A nanobody against a PqqD family chaperone, variant by variant

The starting design is a 118-residue nanobody that sits against the strands of a lasso peptide biosynthesis PqqD family chaperone from Actinomycetes. All structures and binding effects here are computed rather than measured.

Target sequence: MTRLRSDIACCPTDEGMVLLDERNGRYWQLNATGATVLQALLDGAGPQQIADRLAATRPVPRDRAAADVTALLDRLTRCGLVVDAP

Starting nanobody: QWQLVESGGGLVQAGGSLRLSCTASGFTVSNHIMGWYRQTAGNEREWVAFILSGGYTRYADSVKGRFTISRDNAKNTVYLQMNSLKPEDTAVYYCAAGEPDTDGPNHWGQGTPVTVSS

Co-folded model of the target and the binder:
């Protein structure tokens, strides 16, 4: 289960979301799709469930939707924004 | 070519107030995430506040209730109103901007020094 690091703030915007690292004064901008995926992850949906939802609502193959979810997770992990729960 | 120019720094007694200004040229502040940071000698730059393109604001815990970030889009200027100043607020204050759709901040001013004496 993916959780946002406890000191990262989610700031909604008109175009998506900003993740703020208040300790380091850094931030990451997510577009509307990225904000949707992140919110679903934080609400407890699994990456496969999210990919299924994206594929059902977008004219793209499920494999592409799954790759997009994986890419967002990889970005968030690389940037140190999320932690995996055991 | 874009620029950020801070002004309004100076010497102030503890408990006093100061208003910093950051005027941008070469880009529009309302389309950017704008922020204030501060730095003391020998330390990393510390985030103070930012204002999102939509006007939403956030503050570091150490300044909440005392500092207010705002902007005047007509003047292309961002402000930091600093009230109830403490000696630990002494620092060089930097204005910073983040371009849309990027991780930031990407642009920095030259800084304006603030000294709070007891």
């Amino acid at each position: 289960m993916t959780r946002l690091r406890s000191d990262i703030a989610c700031c909604p915007t008109d175009e998506g979301m900003v993740l703020l690292d208040e300790r380091n004064g850094r931030y990451w901008q997510l577009n509307a799709t990225g904000a949707t995926v992140l919110q679903a992850l934080l609400d407890g949906a699994g990456p496969q469930q999210i990919a299924d939802r994206l594929a059902a609502t977008r004219p793209v193959p499920r494999d592409r939707a799954a790759a997009d979810v994986t890419a967002l997770l990889d970005r968030l992990t690389r940037c140190g924004l999320v932690v995996d729960a055991p | 070519q874009w620029q950020l120019v801070e002004s309004g720094g100076g010497l102030v007694q503890a408990g006093g107030s100061l208003r910093l200004s950051c005027t941008a040229s070469g880009f529009t502040v309302s389309n950017h995430i704008m922020g204030w940071y501060r730095q003391t000698a020998g330390n990393e730059r510390e985030w103070v506040a930012f204002i999102l393109s939509g006007g939403y604001t956030r503050y570091a815990d150490s300044v909440k209730g005392r500092f207010t970030i705002s902007r005047d889009n007509a003047k292309n200027t961002v402000y930091l109103q600093m009230n109830s100043l403490k000696p630990e607020d002494t620092a060089v204050y930097y204005c910073a901007a983040g371009e849309p759709d990027t991780d930031g901040p990407n642009h920095w001013g030259q800084g304006t020094p603030v000294t709070v004496s007891s």

Numbering is sequential along each chain, not by an antibody scheme. The binder's CDR3 runs alongside target residues R26 to Q29, making backbone hydrogen bonds. CDR1 rests on the target's V18, Y27 and Q29, CDR2 covers C11 and L20, and the framework meets G25. Each variant is compared with its parent, the best design so far.

What does T102H do to affinity? It is predicted to change little, so the parent stays. Threonine and histidine both make a backbone hydrogen bond with target Q29, which suggests that neither side chain contributes much at this CDR3 position.

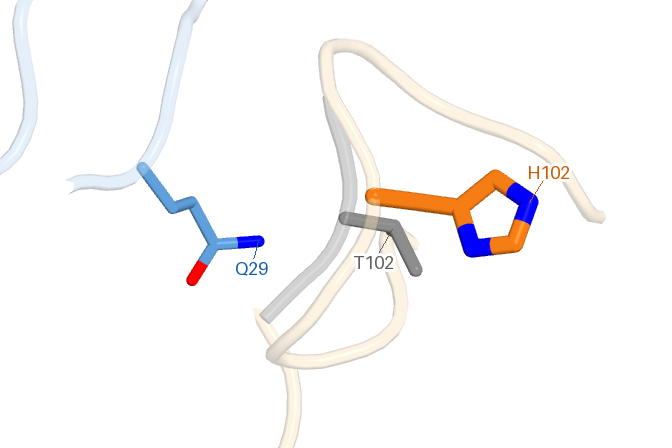
T102H beside target Q29, with the old side chain gray, the new one orange and target residues blue. Dashes in these pictures mark polar contacts in a single prediction; some don't hold up in repeat predictions, and the text doesn't count them.

What is the consequence of I33V/G54N/Y56Q? Predicted binding is enhanced, and this variant becomes the parent. In CDR1, the smaller V33 still touches target V18, Y27 and Q29 and adds a backbone hydrogen bond with Y27. In CDR2, G54 has no steady contact and Y56 leans on target C11, whereas both replacement amides hydrogen-bond to the backbone of P12. Binder D103 also gains a salt bridge to target R26, while binder T102 loses its bond. No single substitution can take the credit.

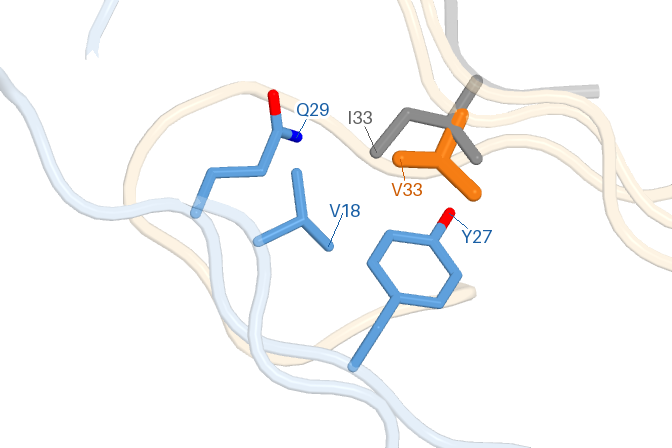
I33V against target V18, Y27 and Q29.

Does D103Y make a stronger binder, a weaker one, or neither? A far stronger one, by prediction, and it is carried forward. The CDR3 aspartate pairs with target R26 and touches W28. Tyrosine lies against both, reaches C79 and L81, and forms a hydrogen bond to D21 and a backbone one with R26. Binder F50, G104 and P105 gain contact with R26 too. A ring with a polar tip seems well suited to this partly greasy, partly charged patch.

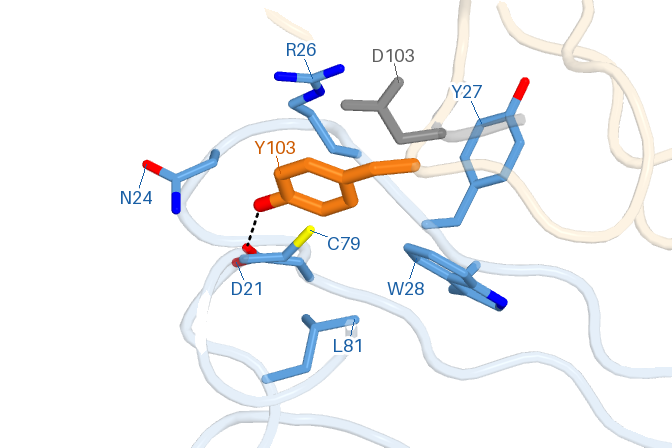
D103Y among target D21, R26, W28, C79 and L81.

If only improvements are worth keeping, does P105F qualify? No, predicted binding falls steeply. The CDR3 proline rests on target R26 and Y27, but the phenylalanine variant cannot be placed reliably. Proline may hold the loop in shape, though there are no new contacts to confirm that.

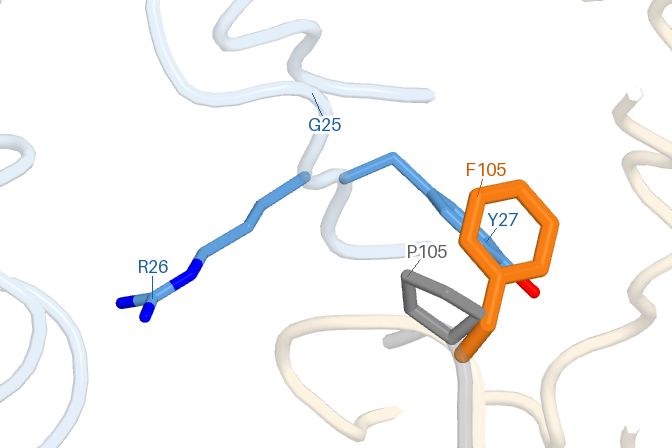
P105F near target G25, R26 and Y27.

After D101L, how does the binder compare with its parent? It is expected to bind worse. Leucine keeps the aspartate's main-chain bond from CDR3 to target Q29, touches L30 and N31, and adds a backbone hydrogen bond with R75. Binder F50 loses target R26, but other contacts appear, so the contacts do not readily explain the decline.

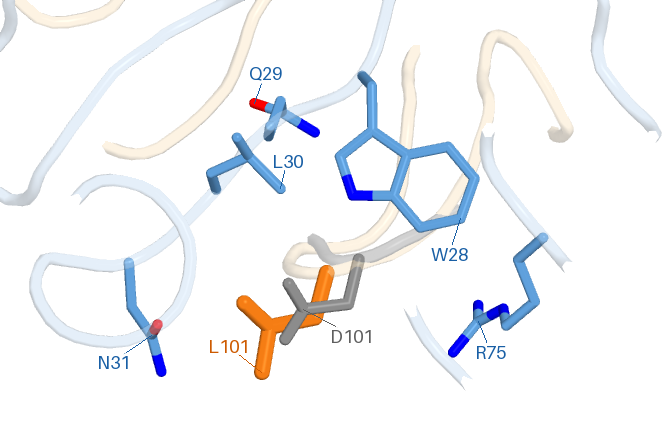
D101L beside target Q29, L30, N31 and R75.

How does F50Q/P100H/D101V affect affinity? It sharply reduces it in the model, and the binder shifts. Position 50 in CDR2 leaves target L20, G25, R26 and Y27 for A67. V101 trades the backbone bond with target Q29 for W28, L30, L76 and C79, while position 100 stays peripheral. Framework contacts with target G25 and E22 are lost, and the new hydrophobic packing apparently cannot compensate.

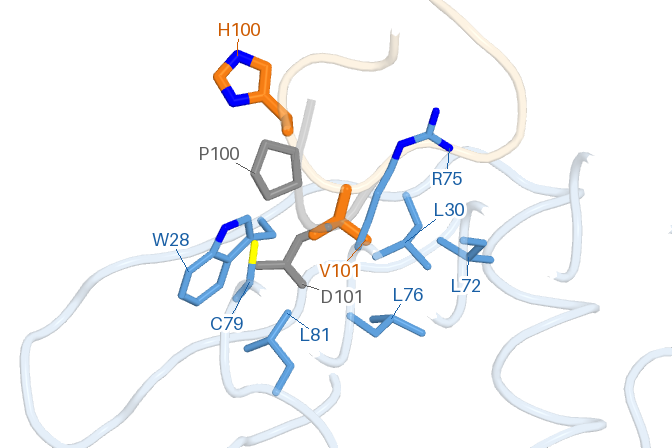
D101V and P100H near target W28, L30, R75, L76 and C79, with the old binder laid onto the new pose.

What does G104W mean for binding? A large predicted loss. The CDR3 glycine makes backbone hydrogen bonds with target R26 and Y27. Tryptophan instead leans on G25 and R26, and its binder neighbors Y103 and P105 lose contacts too. A side chain here probably keeps the two backbones apart.

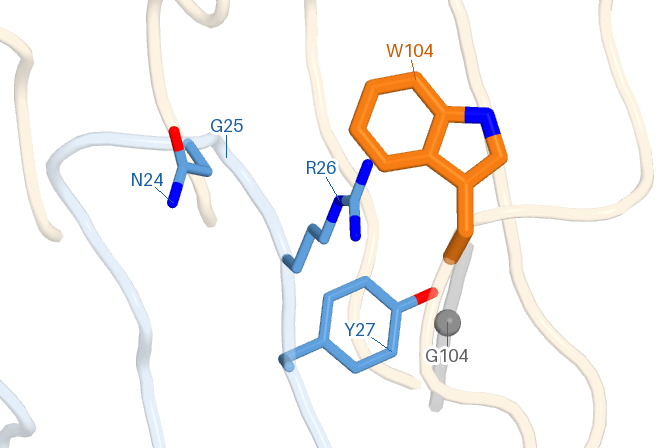
G104W against target G25, R26 and Y27.

Is L52E stronger, weaker or unchanged? Much weaker, as modelled. The CDR2 leucine covers target C11, V18 and L20, while glutamate reaches only C11 and L20. Burying a charge on this nonpolar patch is the likely cost.

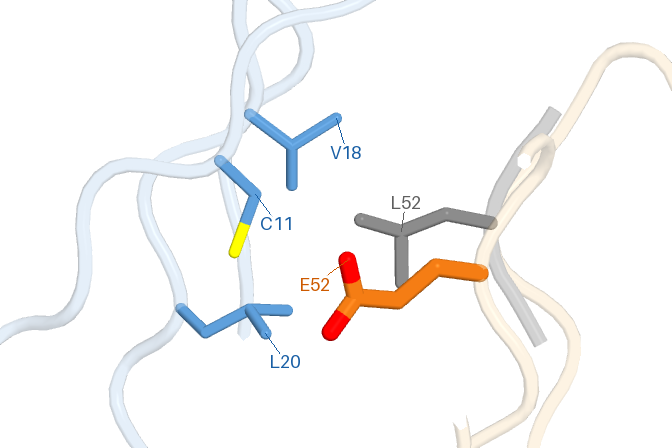
L52E over target C11, V18 and L20.

Does S53F earn a place on a tight budget? It does not, as computed binding goes down. The CDR2 serine only grazes target T13, whereas phenylalanine settles against T13, V18 and Q29. The added contact leaves the loss unexplained.

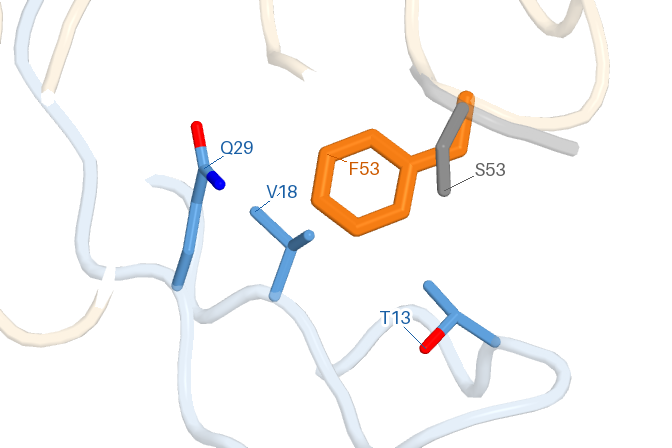
S53F beside target T13, V18 and Q29.

How does F50Y/Y103W/P105G measure up to the parent? It is predicted to bind far worse. The parent's F50, Y103 and P105 all meet target R26 and its neighbors, but the variant has no trustworthy position on the target. Larger rings might crowd the site and glycine might loosen the loop, though neither idea can be checked against contacts.

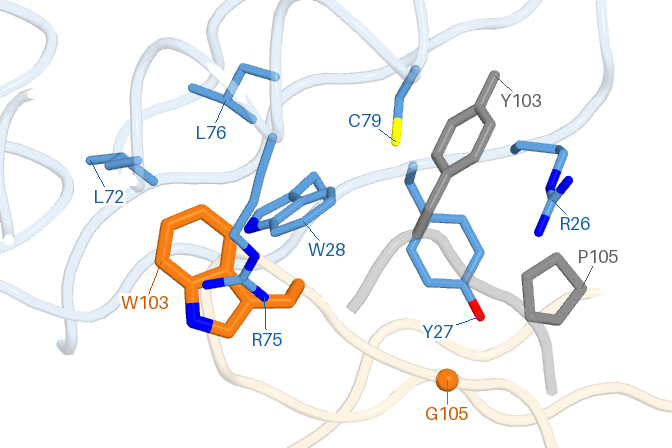
Y103W and P105G near target R26, Y27, W28 and C79, with the variant laid onto the earlier design's pose.

Which way does F50L move affinity? Down, in the prediction. Phenylalanine spans target L20, G25, R26 and Y27, and leucine keeps only L20 and Y27. Binder W47 and N54 gain contacts, but L52 loses target L20 and Y103 loses its bond to target D21. The broad ring may help seat the surrounding interface.

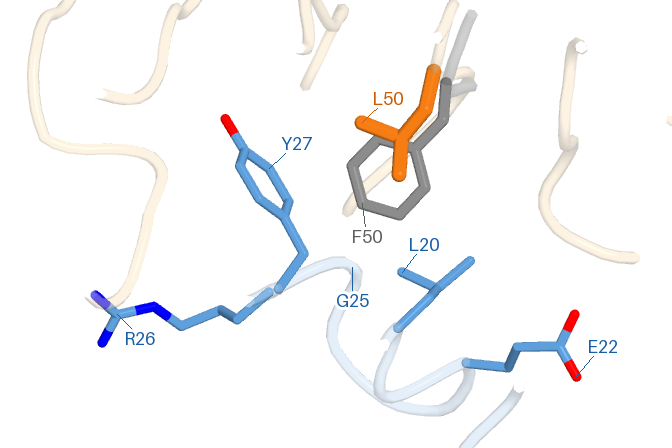
F50L among target L20, G25, R26 and Y27.

What is the net effect of G104L? Predicted binding drops a long way. Glycine's backbone bonds with target R26 and Y27 vanish, and leucine hardly reaches either residue. As with tryptophan, there seems to be no room for the side chain.

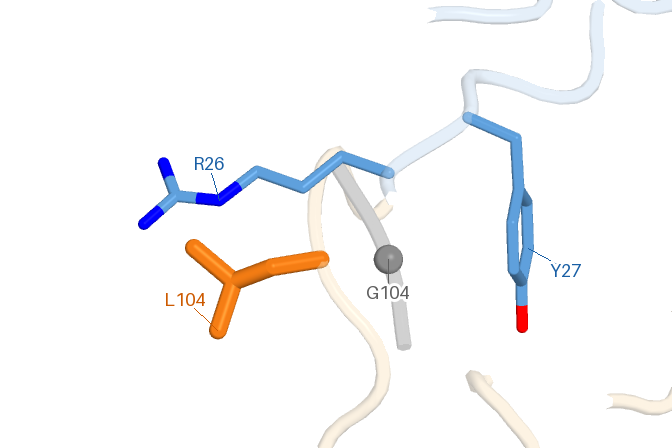
G104L beside target R26 and Y27.

Where does Q56Y/D101W/G104Y belong: stronger, weaker or the same? Far weaker, by computation, with no dependable placement on the target. In the parent, Q56 merely brushes target C11, while D101 and G104 bond to the backbones of target Q29 and Y27. Losing the glycine could be enough, given the single substitutions there, but the other changes may contribute.

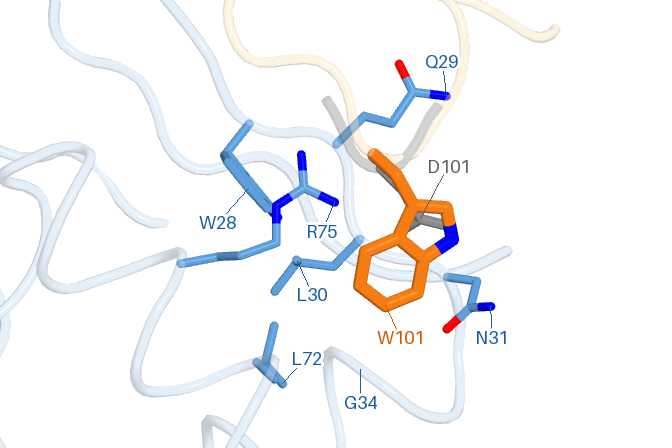
D101W near target W28, Q29, L30, N31 and R75.

Does V33I/T102G/Y103L count as an upgrade worth paying for? No, predicted binding is greatly reduced. I33 covers much the same surface as valine, and G102 turns a glancing contact into a main-chain bond with target Q29 as binder D101 loses its own. L103 retains target R26 and W28 but gives up D21, C79 and L81, a plausible cause that this variant does not isolate.

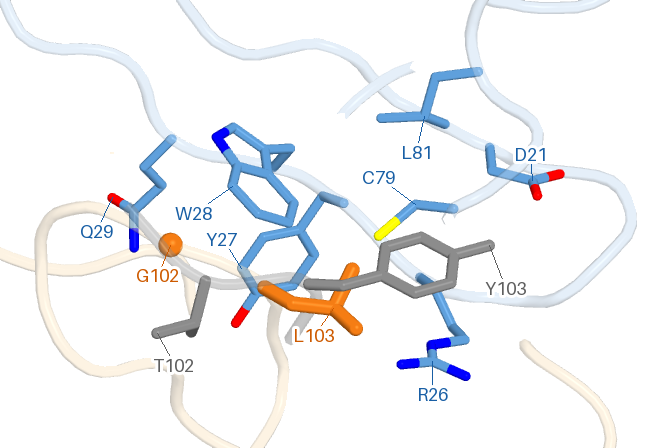
Y103L and T102G among target D21, R26, W28, Q29, C79 and L81.

With N54T, how does the binder fare against the parent? It is expected to bind comparably, and the parent keeps N54. Threonine swaps the hydrogen bond to target P12's backbone for packing against T13, so that bond appears replaceable.

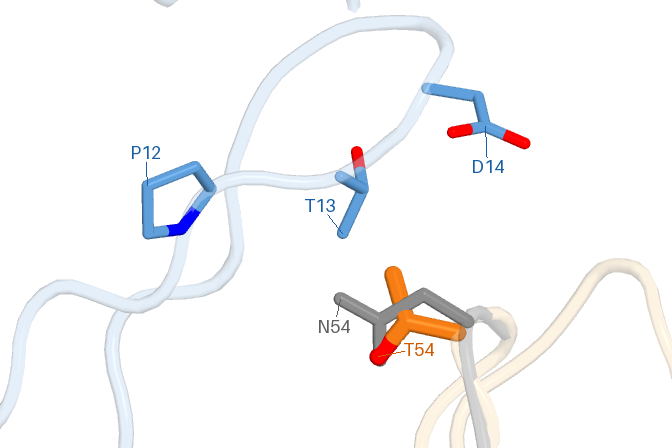
N54T beside target P12, T13 and D14.

What does Y103P do to affinity? It lowers the computed affinity greatly. Proline touches target W28 and C79 but lacks tyrosine's contacts with D21, R26 and L81. Binder F50 and P105 also lose R26, suggesting that tyrosine helps organize its surroundings.

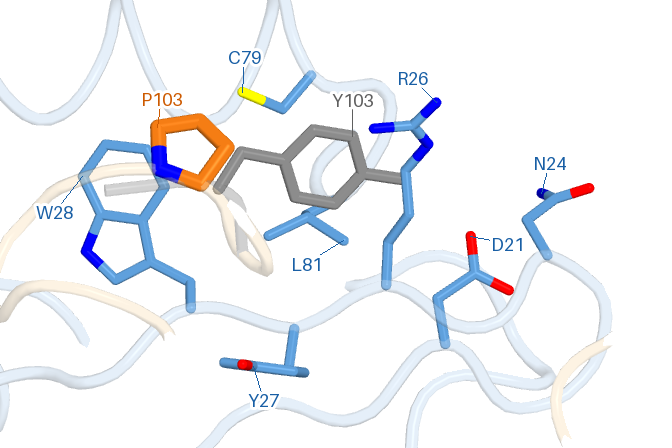
Y103P among target D21, R26, W28, C79 and L81.

How is binding affected by R58F/G98D/Y103I? It is predicted to be much reduced, and no convincing arrangement emerges. The variant removes R58's salt bridge from CDR2 to target E22, adds a charge where CDR3's G98 makes a backbone bond with target Y27, and discards the tyrosine. Any of these could be responsible.

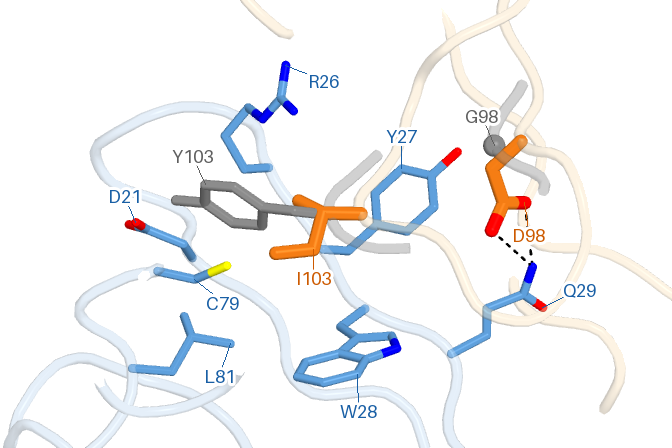
Y103I and G98D near target D21, R26, Y27, W28 and Q29.

Does Y103G bind more strongly, more weakly or about equally? Far more weakly, as modelled. Glycine only skims target R26, Y27 and W28, leaving tyrosine's site empty, and binder F50, G104 and P105 all lose contacts with R26. This supports a central role for the tyrosine side chain.

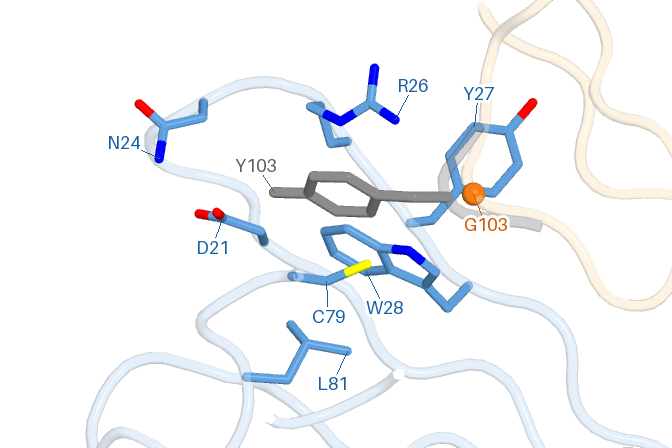
Y103G among target D21, R26, Y27, W28, C79 and L81.

Does G98N/D101E/G104P make the cut as an improvement? No, predicted binding falls sharply. N98 adds contacts with target Y27, and E101 exchanges the backbone bond with target Q29 for a salt bridge to R75. Proline, which has no backbone NH, touches target R26 without either of glycine's hydrogen bonds, and binder Y37 and Y103 lose contacts. Position 104 is again a suspect, though not isolated here.

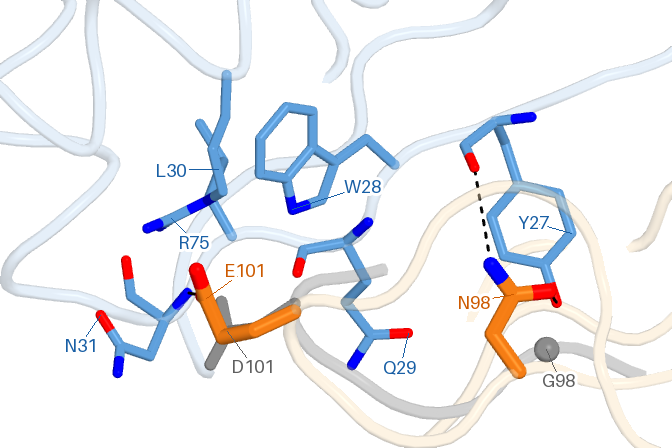
D101E and G98N near target Y27, W28, Q29 and R75.

The best design overall carries I33V/G54N/Y56Q/D103Y. It is predicted to bind far better than the start, with moderate confidence in the modelled interface.

Final nanobody: QWQLVESGGGLVQAGGSLRLSCTASGFTVSNHVMGWYRQTAGNEREWVAFILSNGQTRYADSVKGRFTISRDNAKNTVYLQMNSLKPEDTAVYYCAAGEPDTYGPNHWGQGTPVTVSS

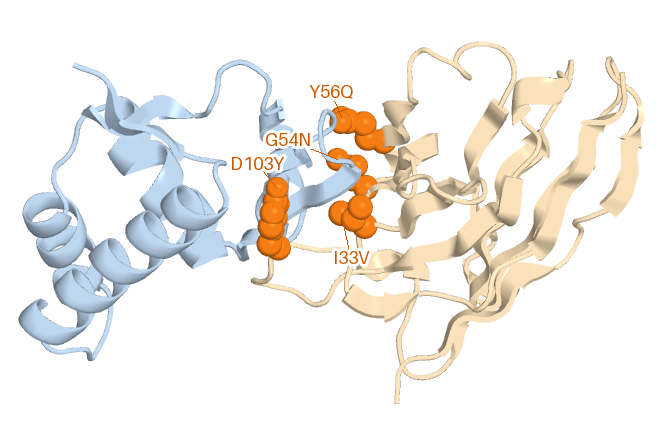
The whole final complex, with the target pale blue, the binder pale orange and the side chains that differ from the start as orange spheres.

For this target, the predictions favor a CDR3 lying along the strand from R26 to Q29. They want tyrosine at binder position 103 to reach target D21, W28, C79 and L81, glycine at 104 to let the backbones pair, and proline at 105. In CDR2, they prefer phenylalanine at 50 and a nonpolar leucine at 52, around target L20. Binder V33, Y37, W47, R58, G98 and D101 round out the interface, while positions 54 and 102 each tolerate a polar swap. The changes to avoid are a side chain at 104, loss of the tyrosine at 103, a negative charge at 52, and hydrophobic bulk at 53 or 101, which adds contact yet lowers predicted binding.